The target is the SUI1 domain-containing protein from Monilinia.

Target sequence: MLPPIKMEQVENLKTVDPFADAGDVDLKSTNKIHIRSQQVSGPTKRDKEGNVKPRLVTTISGLPDRFDKKKILQFIKKKLACAGTIINDETWGEVIQLQGDLREEVQDFVSDRNGLELSRDLIVLH

Starting antibody Fv, with each chain numbered sequentially: VH: EVQLVESGGGLVQPGGSLRLSCAASGFTFSSYTMHWVRQAPGKGLEWVASIYVSSGETYYADSVKGRFTISADTSKNTAYLQMNSLRAEDTAVYYCARVDPDLPGAIDYWGQGTLVTVSS VL: DIQMTQSPSSLSASVGDRVTITCRASQSTIGIVAWYQQKPGKAPKLLIYSTSTLDSGVPSRFSGSRSGTDFTLTISSLQPEDFATYYCQQNDFGVYTFGQGTKVEIK

Predicted structure:
């Protein structure tokens, strides 16, 4: 697990406990941040040529528990002018879901100094 | 077929008011954001305002804050731009524009524009 | 607000030339850029969204790319119908900003 990441003031996106040190390194070492694009159901949309246009979502899973996913969601929605929600996943717990294919934009936010400041080495784009 | 049809442009004196309308058809109006973008003669594009039709949330360029108001009427599938305290620098072609929430930040359809001239 | 500095402001090119237009964002964090083509007397037309994705019906000679805060529109082999003015645009916190435009003229 990478050391805790200090956060500049970005609408209180993080909660940091200075006494939360590692007792379980194996669990922390397996936590990657997964950014996926997935096709979802919905009313049919068509492109300018009349072809069926897929409806896509982007999911963000594996964010460390010290991050407030609701605040991160609200920040991303404002920053990218997109719709989104928190979903619950059997494996990942709370997952941020955004409307559209925003994988690159999310990777940039997660790794940016004005974002979450996490190493790109923690990010898996699917 | 998606259509955006602007109306309400014309000649107005400085300090005057106009209301622009954008009649939308061919899509579920409440599911989109509507925008006004203007272009002064011989100049580039300048974003003016936007409205998220479903929530009513609005955004404005600094150059028009306090003077212009964007609104939407879902019963008429129409967006409006109320322009008050008009200035010579507001002279432009005003385009109505649409953003698909599945393609955030990208204007996929534009109207043909309506000319607003602010002159003594 | 993020400013978009587009370059060059104009260029002259021949049919078949490779043309490159650059927009630089004033801040390091922009993930969404769109590109538009506008012909005289007409409304703009979307070419590229999300930095590199072609809109439906746009010819494959158009492409978009990114390096840091530099965003690039490339026309691999300029055609007669491509002589137009091109604009980049970004969205940040619901505020849209266009570049100043690049006029592509026949040489």
């Amino acid at each position: 697990m990478l050391p805790p990441i200090k956060m500049e003031q970005v609408e209180n996106l993080k909660t940091v406990d200075p006494f939360a040190d590692a007792g379980d390194v194996d669990l922390k070492s397996t936590n990657k941040i997964h950014i996926r694009s997935q096709q979802v159901s919905g009313p049919t949309k068509r492109d300018k040529e009349g072809n069926v246009k897929p409806r896509l979502v982007t999911t963000i899973s594996g964010l460390p528990d010290r991050f407030d996913k609701k605040k991160i969601l609200q920040f991303i929605k404002k920053k990218l002018a997109c719709a989104g929600t928190i979903i619950n996943d059997e494996t990942w717990g709370e997952v941020i879901q955004l409307q559209g294919d925003l994988r690159e934009e999310v990777q940039d936010f997660v790794s940016d100094r004005n974002g979450l400041e996490l190493s790109r080495d923690l990010i898996v784009l699917h | 077929e998606v259509q955006l049809v602007e109306s309400g442009g014309g000649l107005v004196q400085p300090g005057g008011s106009l209301r622009l309308s954008c009649a939308a058809s061919g899509f579920t109006f409440s599911s989109y954001t509507m925008h006004w973008v203007r272009q002064a003669p011989g100049k580039g594009l300048e974003w003016v305002a936007s409205i998220y039709v479903s929530s009513g949330e609005t955004y404005y360029a600094d150059s028009v804050k306090g003077r212009f108001t964007i609104s939407a009427d879902t019963s008429k599938n129409t967006a409006y731009l109320q322009m008050n305290s008009l200035r010579a620098e507001d002279t432009a072609v005003y385009y109505c524009a649409r953003v698909d929430p599945d393609l955030p930040g990208a204007i996929d359809y534009w109207g043909q524009g309506t000319l607003v001239t602010v002159s003594s | 607000d993020i400013q978009m500095t587009q370059s060059p402001s104009s260029l002259s090119a021949s049919v078949g030339d490779r043309v490159t237009i650059t927009c630089r964002a004033s801040q390091s964090t922009i993930g969404i850029v769109a590109w538009y083509q506008q012909k005289p007397g007409k409304a703009p037309k979307l070419l590229i969204y999300s930095t590199s994705t072609l809109d439906s019906g746009v010819p494959s000679r158009f492409s978009g790319s990114r390096s840091g805060t530099d965003f690039t529109l490339t026309i691999s082999s300029l055609q007669p119908e491509d002589f137009a003015t091109y604009y980049c645009q970004q969205n940040d916190f619901g505020v849209y900003t266009f570049g100043q435009g690049t006029k592509v003229e026949i040489k």

Every structure and binding outcome described here comes from computation rather than experiment.

## Mutant 1: heavy 52 and 100

With the starting antibody as the baseline, what follows from changing heavy tyrosine 52 to asparagine and heavy aspartate 100 to asparagine?

Prediction: The pair is strongly deleterious. In the baseline, Tyr52 in CDR-H2 rests against target Ala81, and Asp100 in CDR-H3 forms salt bridges with target Lys45 and Lys53. The mutant cannot be placed reliably on the target. Losing either the ring or the charge could be responsible.

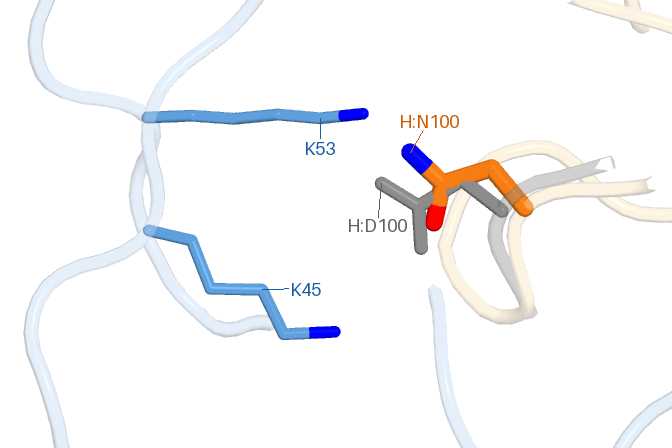
Heavy aspartate 100 (gray) to asparagine (orange), with target Lys45 and Lys53 (blue). These views use one predicted model apiece and draw its polar contacts as dashes; the text counts only contacts that most of the models share.

## Mutant 2: heavy 100 and light 30

What about heavy aspartate 100 to tyrosine, together with light isoleucine 30 to histidine?

Prediction: Affinity is much lower, and the model finds no convincing complex. Tyrosine cannot reproduce the charge pairing of Asp100. Ile30 in CDR-L1 only grazes target Asp108, but histidine there may also contribute to the loss.

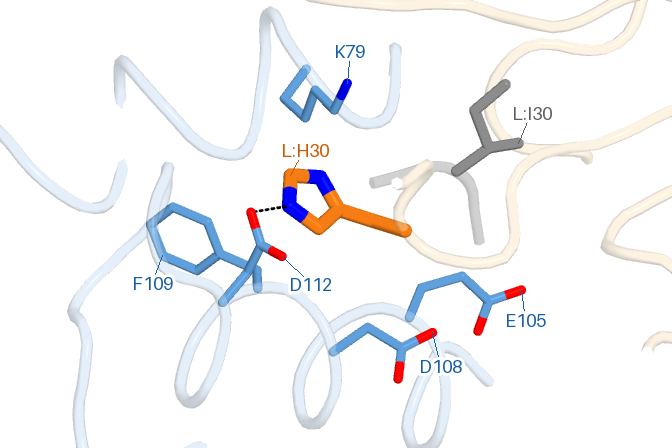
Light isoleucine 30 to histidine, with target Lys79, Glu105, Asp108, Phe109 and Asp112.

## Mutant 3: heavy 32

Does changing heavy tyrosine 32 to tryptophan help?

Prediction: This mutant comes out far behind. Tyr32 in CDR-H1 makes only glancing contact with target Lys45, which does little to explain why the tryptophan version has no dependable binding position. The larger ring may crowd neighboring loops.

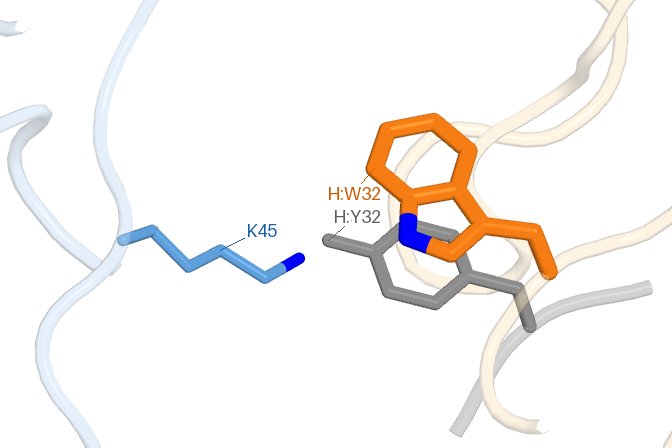
Heavy tyrosine 32 to tryptophan, beside target Lys45.

## Mutant 4: heavy 103

How does heavy leucine 103 to glycine fare?

Prediction: Binding is sharply reduced. Leu103 in CDR-H3 just brushes target Lys53, yet without it the arrangement of the complex becomes uncertain. Glycine removes the side chain and frees the backbone, perhaps loosening the loop that carries heavy Asp100 and Asp102.

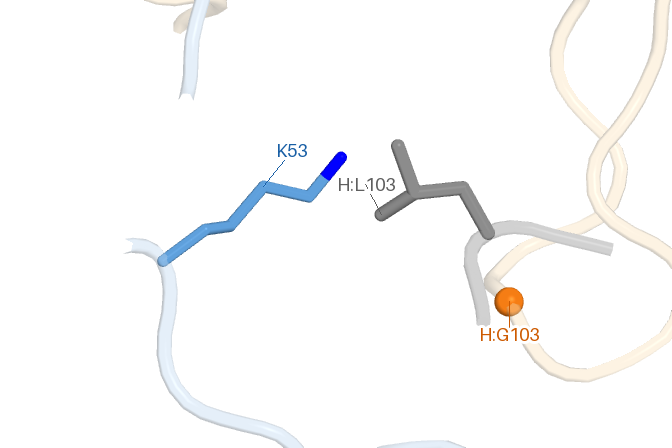
Heavy leucine 103 to glycine, laid onto the baseline's pose, near target Lys53.

## Mutant 5: light 55 and 56

What happens in CDR-L2 with light aspartate 55 to serine and light serine 56 to asparagine?

Prediction: The changes are highly deleterious together. Asp55 pairs with target Lys48, while Ser56 sits against target Asp47 and hydrogen bonds to Glu49. No trustworthy complex emerges for the mutant. Serine gives up a charge and asparagine needs more room, so either might disturb the hold on this target loop.

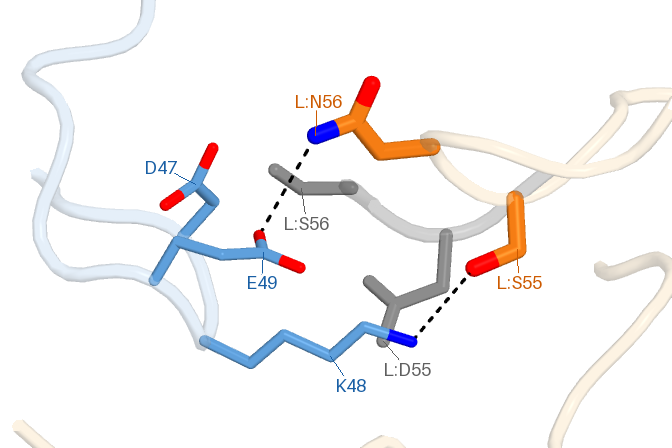
Light aspartate 55 to serine and serine 56 to asparagine, with target Asp47, Lys48 and Glu49.

## Mutant 6: heavy 109 and light 93

Where do heavy tyrosine 109 to glutamine and light phenylalanine 93 to tyrosine leave the design?

Prediction: It falls well behind, with its placement unresolved. Tyr109 in CDR-H3 lies against target Lys48. Phe93 in CDR-L3 nestles against target Phe75, Lys78 and Lys79, and shares a backbone hydrogen bond with Lys79. Glutamine removes a flat packing surface, while tyrosine adds a hydroxyl to a largely nonpolar contact; their effects cannot be separated.

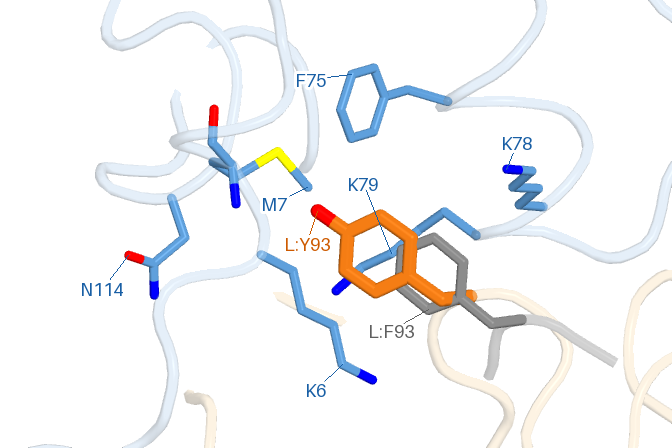
Light phenylalanine 93 to tyrosine, with target residues including Phe75, Lys78 and Lys79.

## Mutant 7: heavy 101

What is the effect of heavy proline 101 to aspartate?

Prediction: Affinity drops steeply, and no clear binding mode remains. Pro101 hardly contacts target Gln99, so lost contact is an unlikely explanation. Its ring may instead hold CDR-H3 in a shape that aims the flanking aspartates at the target.

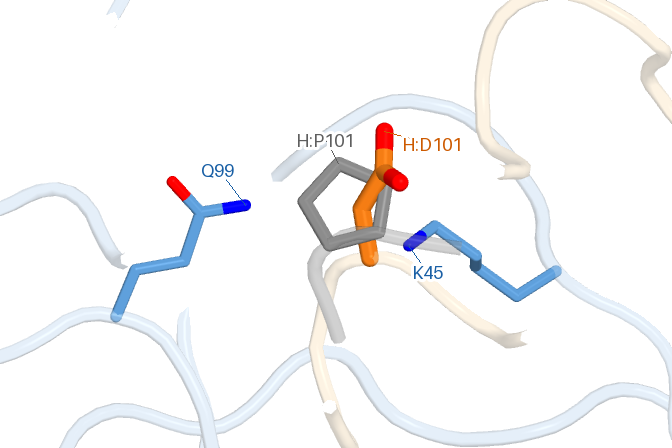
Heavy proline 101 to aspartate, near target Lys45 and Gln99.

## Mutant 8: heavy 102 and light 32

What comes of heavy aspartate 102 to tyrosine with light isoleucine 32 to aspartate?

Prediction: Binding is greatly reduced. Asp102 forms a salt bridge with target Lys45 and a hydrogen bond with Gln99, while Ile32 in CDR-L1 packs against target Leu80 and Glu105. The mutant has no credible fit. It both removes an attractive charge and puts a potentially repulsive one near Glu105.

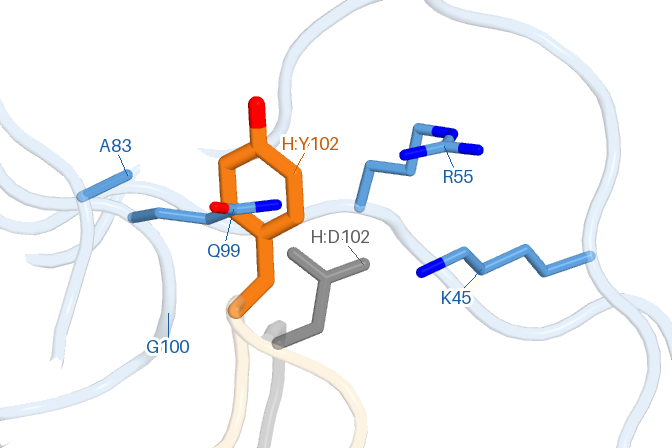
Heavy aspartate 102 to tyrosine, laid onto the baseline's pose, with target residues including Lys45, Arg55 and Gln99.

## Mutant 9: heavy 109 and light 32

How do heavy tyrosine 109 to lysine and light isoleucine 32 to serine compare with the baseline?

Prediction: They come out far behind, leaving the docking in doubt. Lysine puts a positive charge where a ring meets target Lys48. Serine offers little of the hydrocarbon surface that isoleucine presents to target Leu80 and Glu105. Either could be costly.

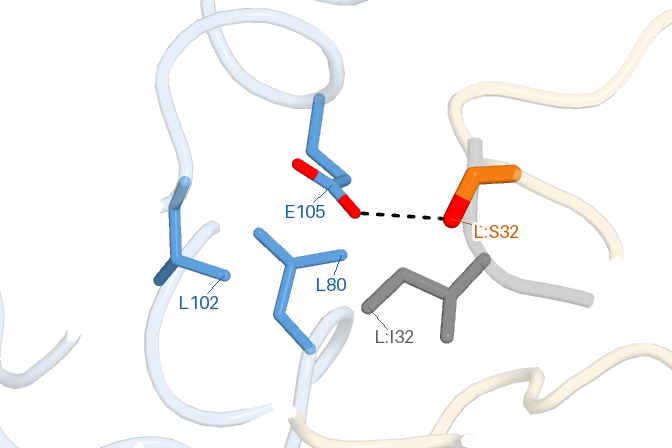
Light isoleucine 32 to serine, with target Leu80, Leu102 and Glu105.

## Mutant 10: heavy 104 and light 93

What if the changes are heavy proline 104 to tryptophan and light phenylalanine 93 to glutamate?

Prediction: The combination is severely deleterious, and the model cannot settle on a complex. Pro104 in CDR-H3 packs against target Leu102, where tryptophan may be too bulky. Glutamate might seem suited to target Lys78 and Lys79, but it sacrifices the ring that meets their hydrocarbon stems and Phe75.

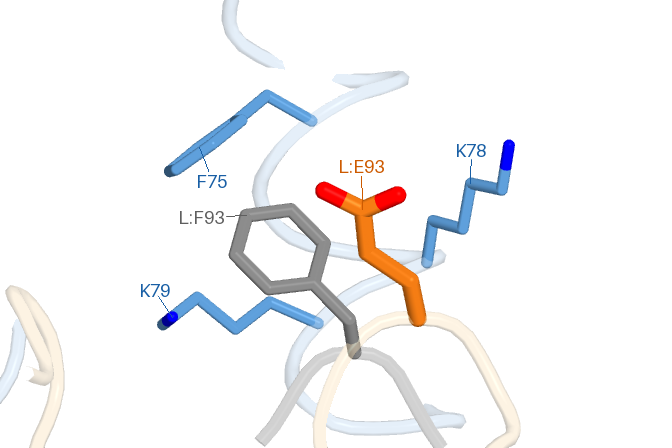
Light phenylalanine 93 to glutamate, with target Phe75, Lys78 and Lys79.

## Mutant 11: heavy 100 and light 28

Does heavy aspartate 100 to serine, with light serine 28 to lysine, shift the result?

Prediction: Affinity is far lower, with no reliable orientation on the target. Ser28 in CDR-L1 only skims target Asp112 and Asn114. Any attraction between the new lysine and Asp112 apparently cannot offset the losses, which probably include the salt bridges of heavy Asp100.

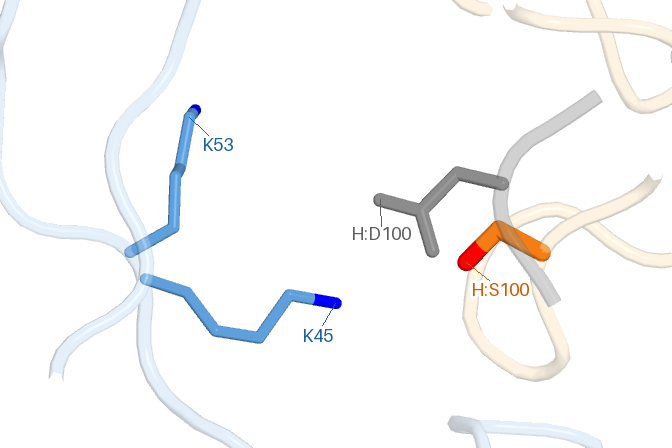
Heavy aspartate 100 to serine, with target Lys45 and Lys53.

## Mutant 12: heavy 103

What does heavy leucine 103 to tyrosine do?

Prediction: The change is beneficial, and this mutant becomes the baseline. Where leucine only brushes target Lys53, tyrosine packs against it. An aromatic face suits lysine's long side chain. Taken with the glycine result, this suggests that the position rewards a side chain large enough to cover Lys53.

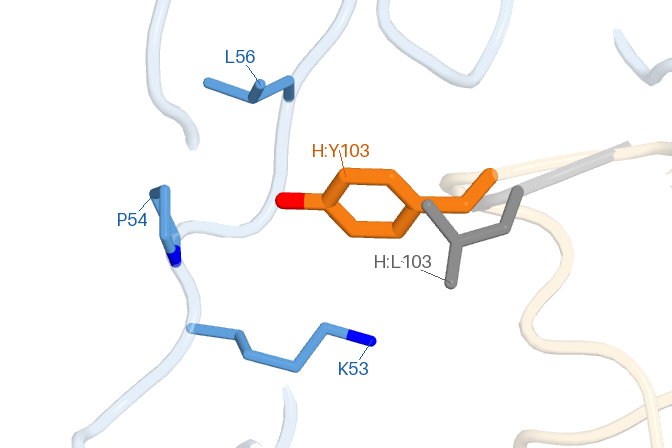
Heavy leucine 103 to tyrosine, with target Lys53, Pro54 and Leu56.

## Mutant 13: heavy 102

With heavy Tyr103 in place, what follows from heavy aspartate 102 to asparagine?

Prediction: Binding is heavily reduced, and the baseline stands. Asp102 now forms salt bridges with target Lys45 and Arg55 and hydrogen bonds to Gln99; the mutant has no well-defined placement. Asparagine keeps roughly the same size, so this lone change points to the negative charge as the important feature.

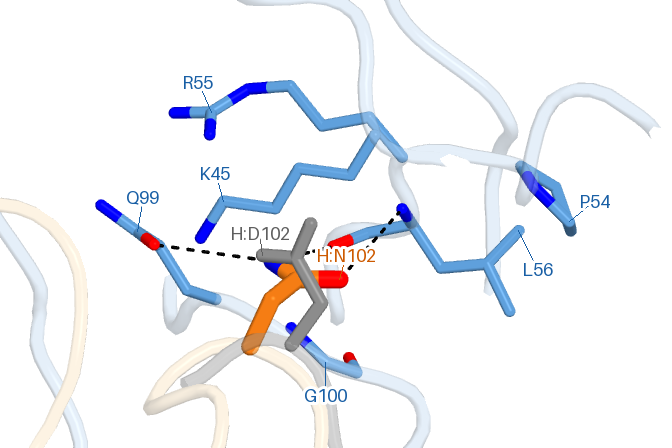
Heavy aspartate 102 to asparagine, with target residues including Lys45, Arg55 and Gln99.

## Mutant 14: heavy 54 and light 32

On the same baseline, how do heavy serine 54 to glycine and light isoleucine 32 to valine fare?

Prediction: They come out far ahead and are both kept. Heavy position 54, in CDR-H2, has no consistent target contact before or after. Light Val32 packs against target Glu104 and Glu105, where isoleucine meets Leu80 and Glu105. Light Thr29 gains a hydrogen bond to target Asp112, and light framework Arg66 gains a salt bridge with target Glu104. The smaller, still nonpolar valine may let the light chain settle closer, although the glycine could also contribute.

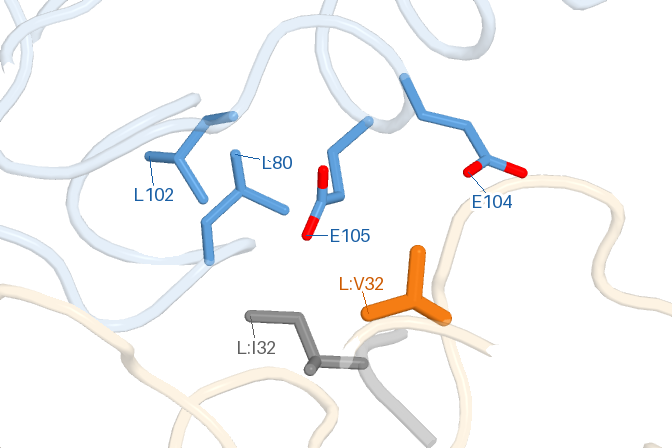
Light isoleucine 32 to valine, with target Leu80, Leu102, Glu104 and Glu105.

## What the predictions favor

The best design carries heavy Gly54, heavy Tyr103 and light Val32. Its interface is modelled confidently, and its predicted affinity is much higher than the starting antibody's.

Final sequence: VH: EVQLVESGGGLVQPGGSLRLSCAASGFTFSSYTMHWVRQAPGKGLEWVASIYVGSGETYYADSVKGRFTISADTSKNTAYLQMNSLRAEDTAVYYCARVDPDYPGAIDYWGQGTLVTVSS VL: DIQMTQSPSSLSASVGDRVTITCRASQSTIGVVAWYQQKPGKAPKLLIYSTSTLDSGVPSRFSGSRSGTDFTLTISSLQPEDFATYYCQQNDFGVYTFGQGTKVEIK

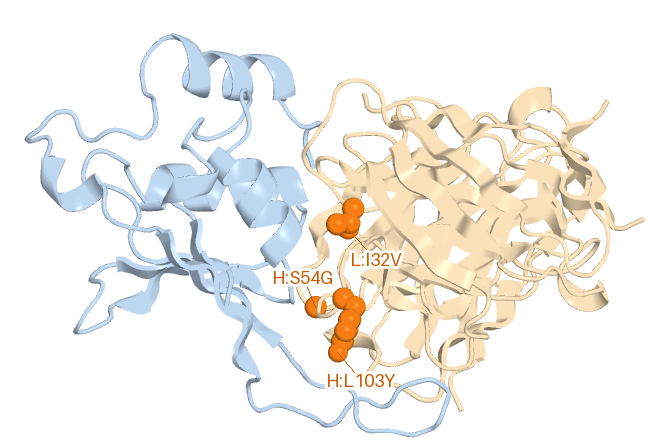
The final complex, with the target in pale blue, the binder in pale orange and the changed side chains as orange spheres.

The predictions favor acidic side chains facing the target's basic loops: heavy Asp100 and Asp102 at Lys45, Lys53 and Arg55, and light Asp55 at Lys48. Light Asp92 likewise pairs with target Lys79. The target's acidic helix takes the opposite charge, with light Arg66 meeting Glu104 and Asp108.

Aromatic rings cover the target's lysines: heavy Tyr103 at Lys53, heavy Tyr109 at Lys48, and light Phe93 at Lys78, Lys79 and neighboring Phe75. Compact nonpolar residues fill in, with light Val32 at target Glu104 and Glu105, light Ile30 at Phe109, and heavy Pro104 at Leu102.

Single changes argue against neutralizing heavy Asp102, replacing heavy Pro101 with aspartate, or placing glycine at heavy 103 or tryptophan at heavy 32. Paired changes argue, less decisively, against removing the charge at heavy 100 or light 55, losing the ring at heavy 109, or adding polarity at light 32 or 93.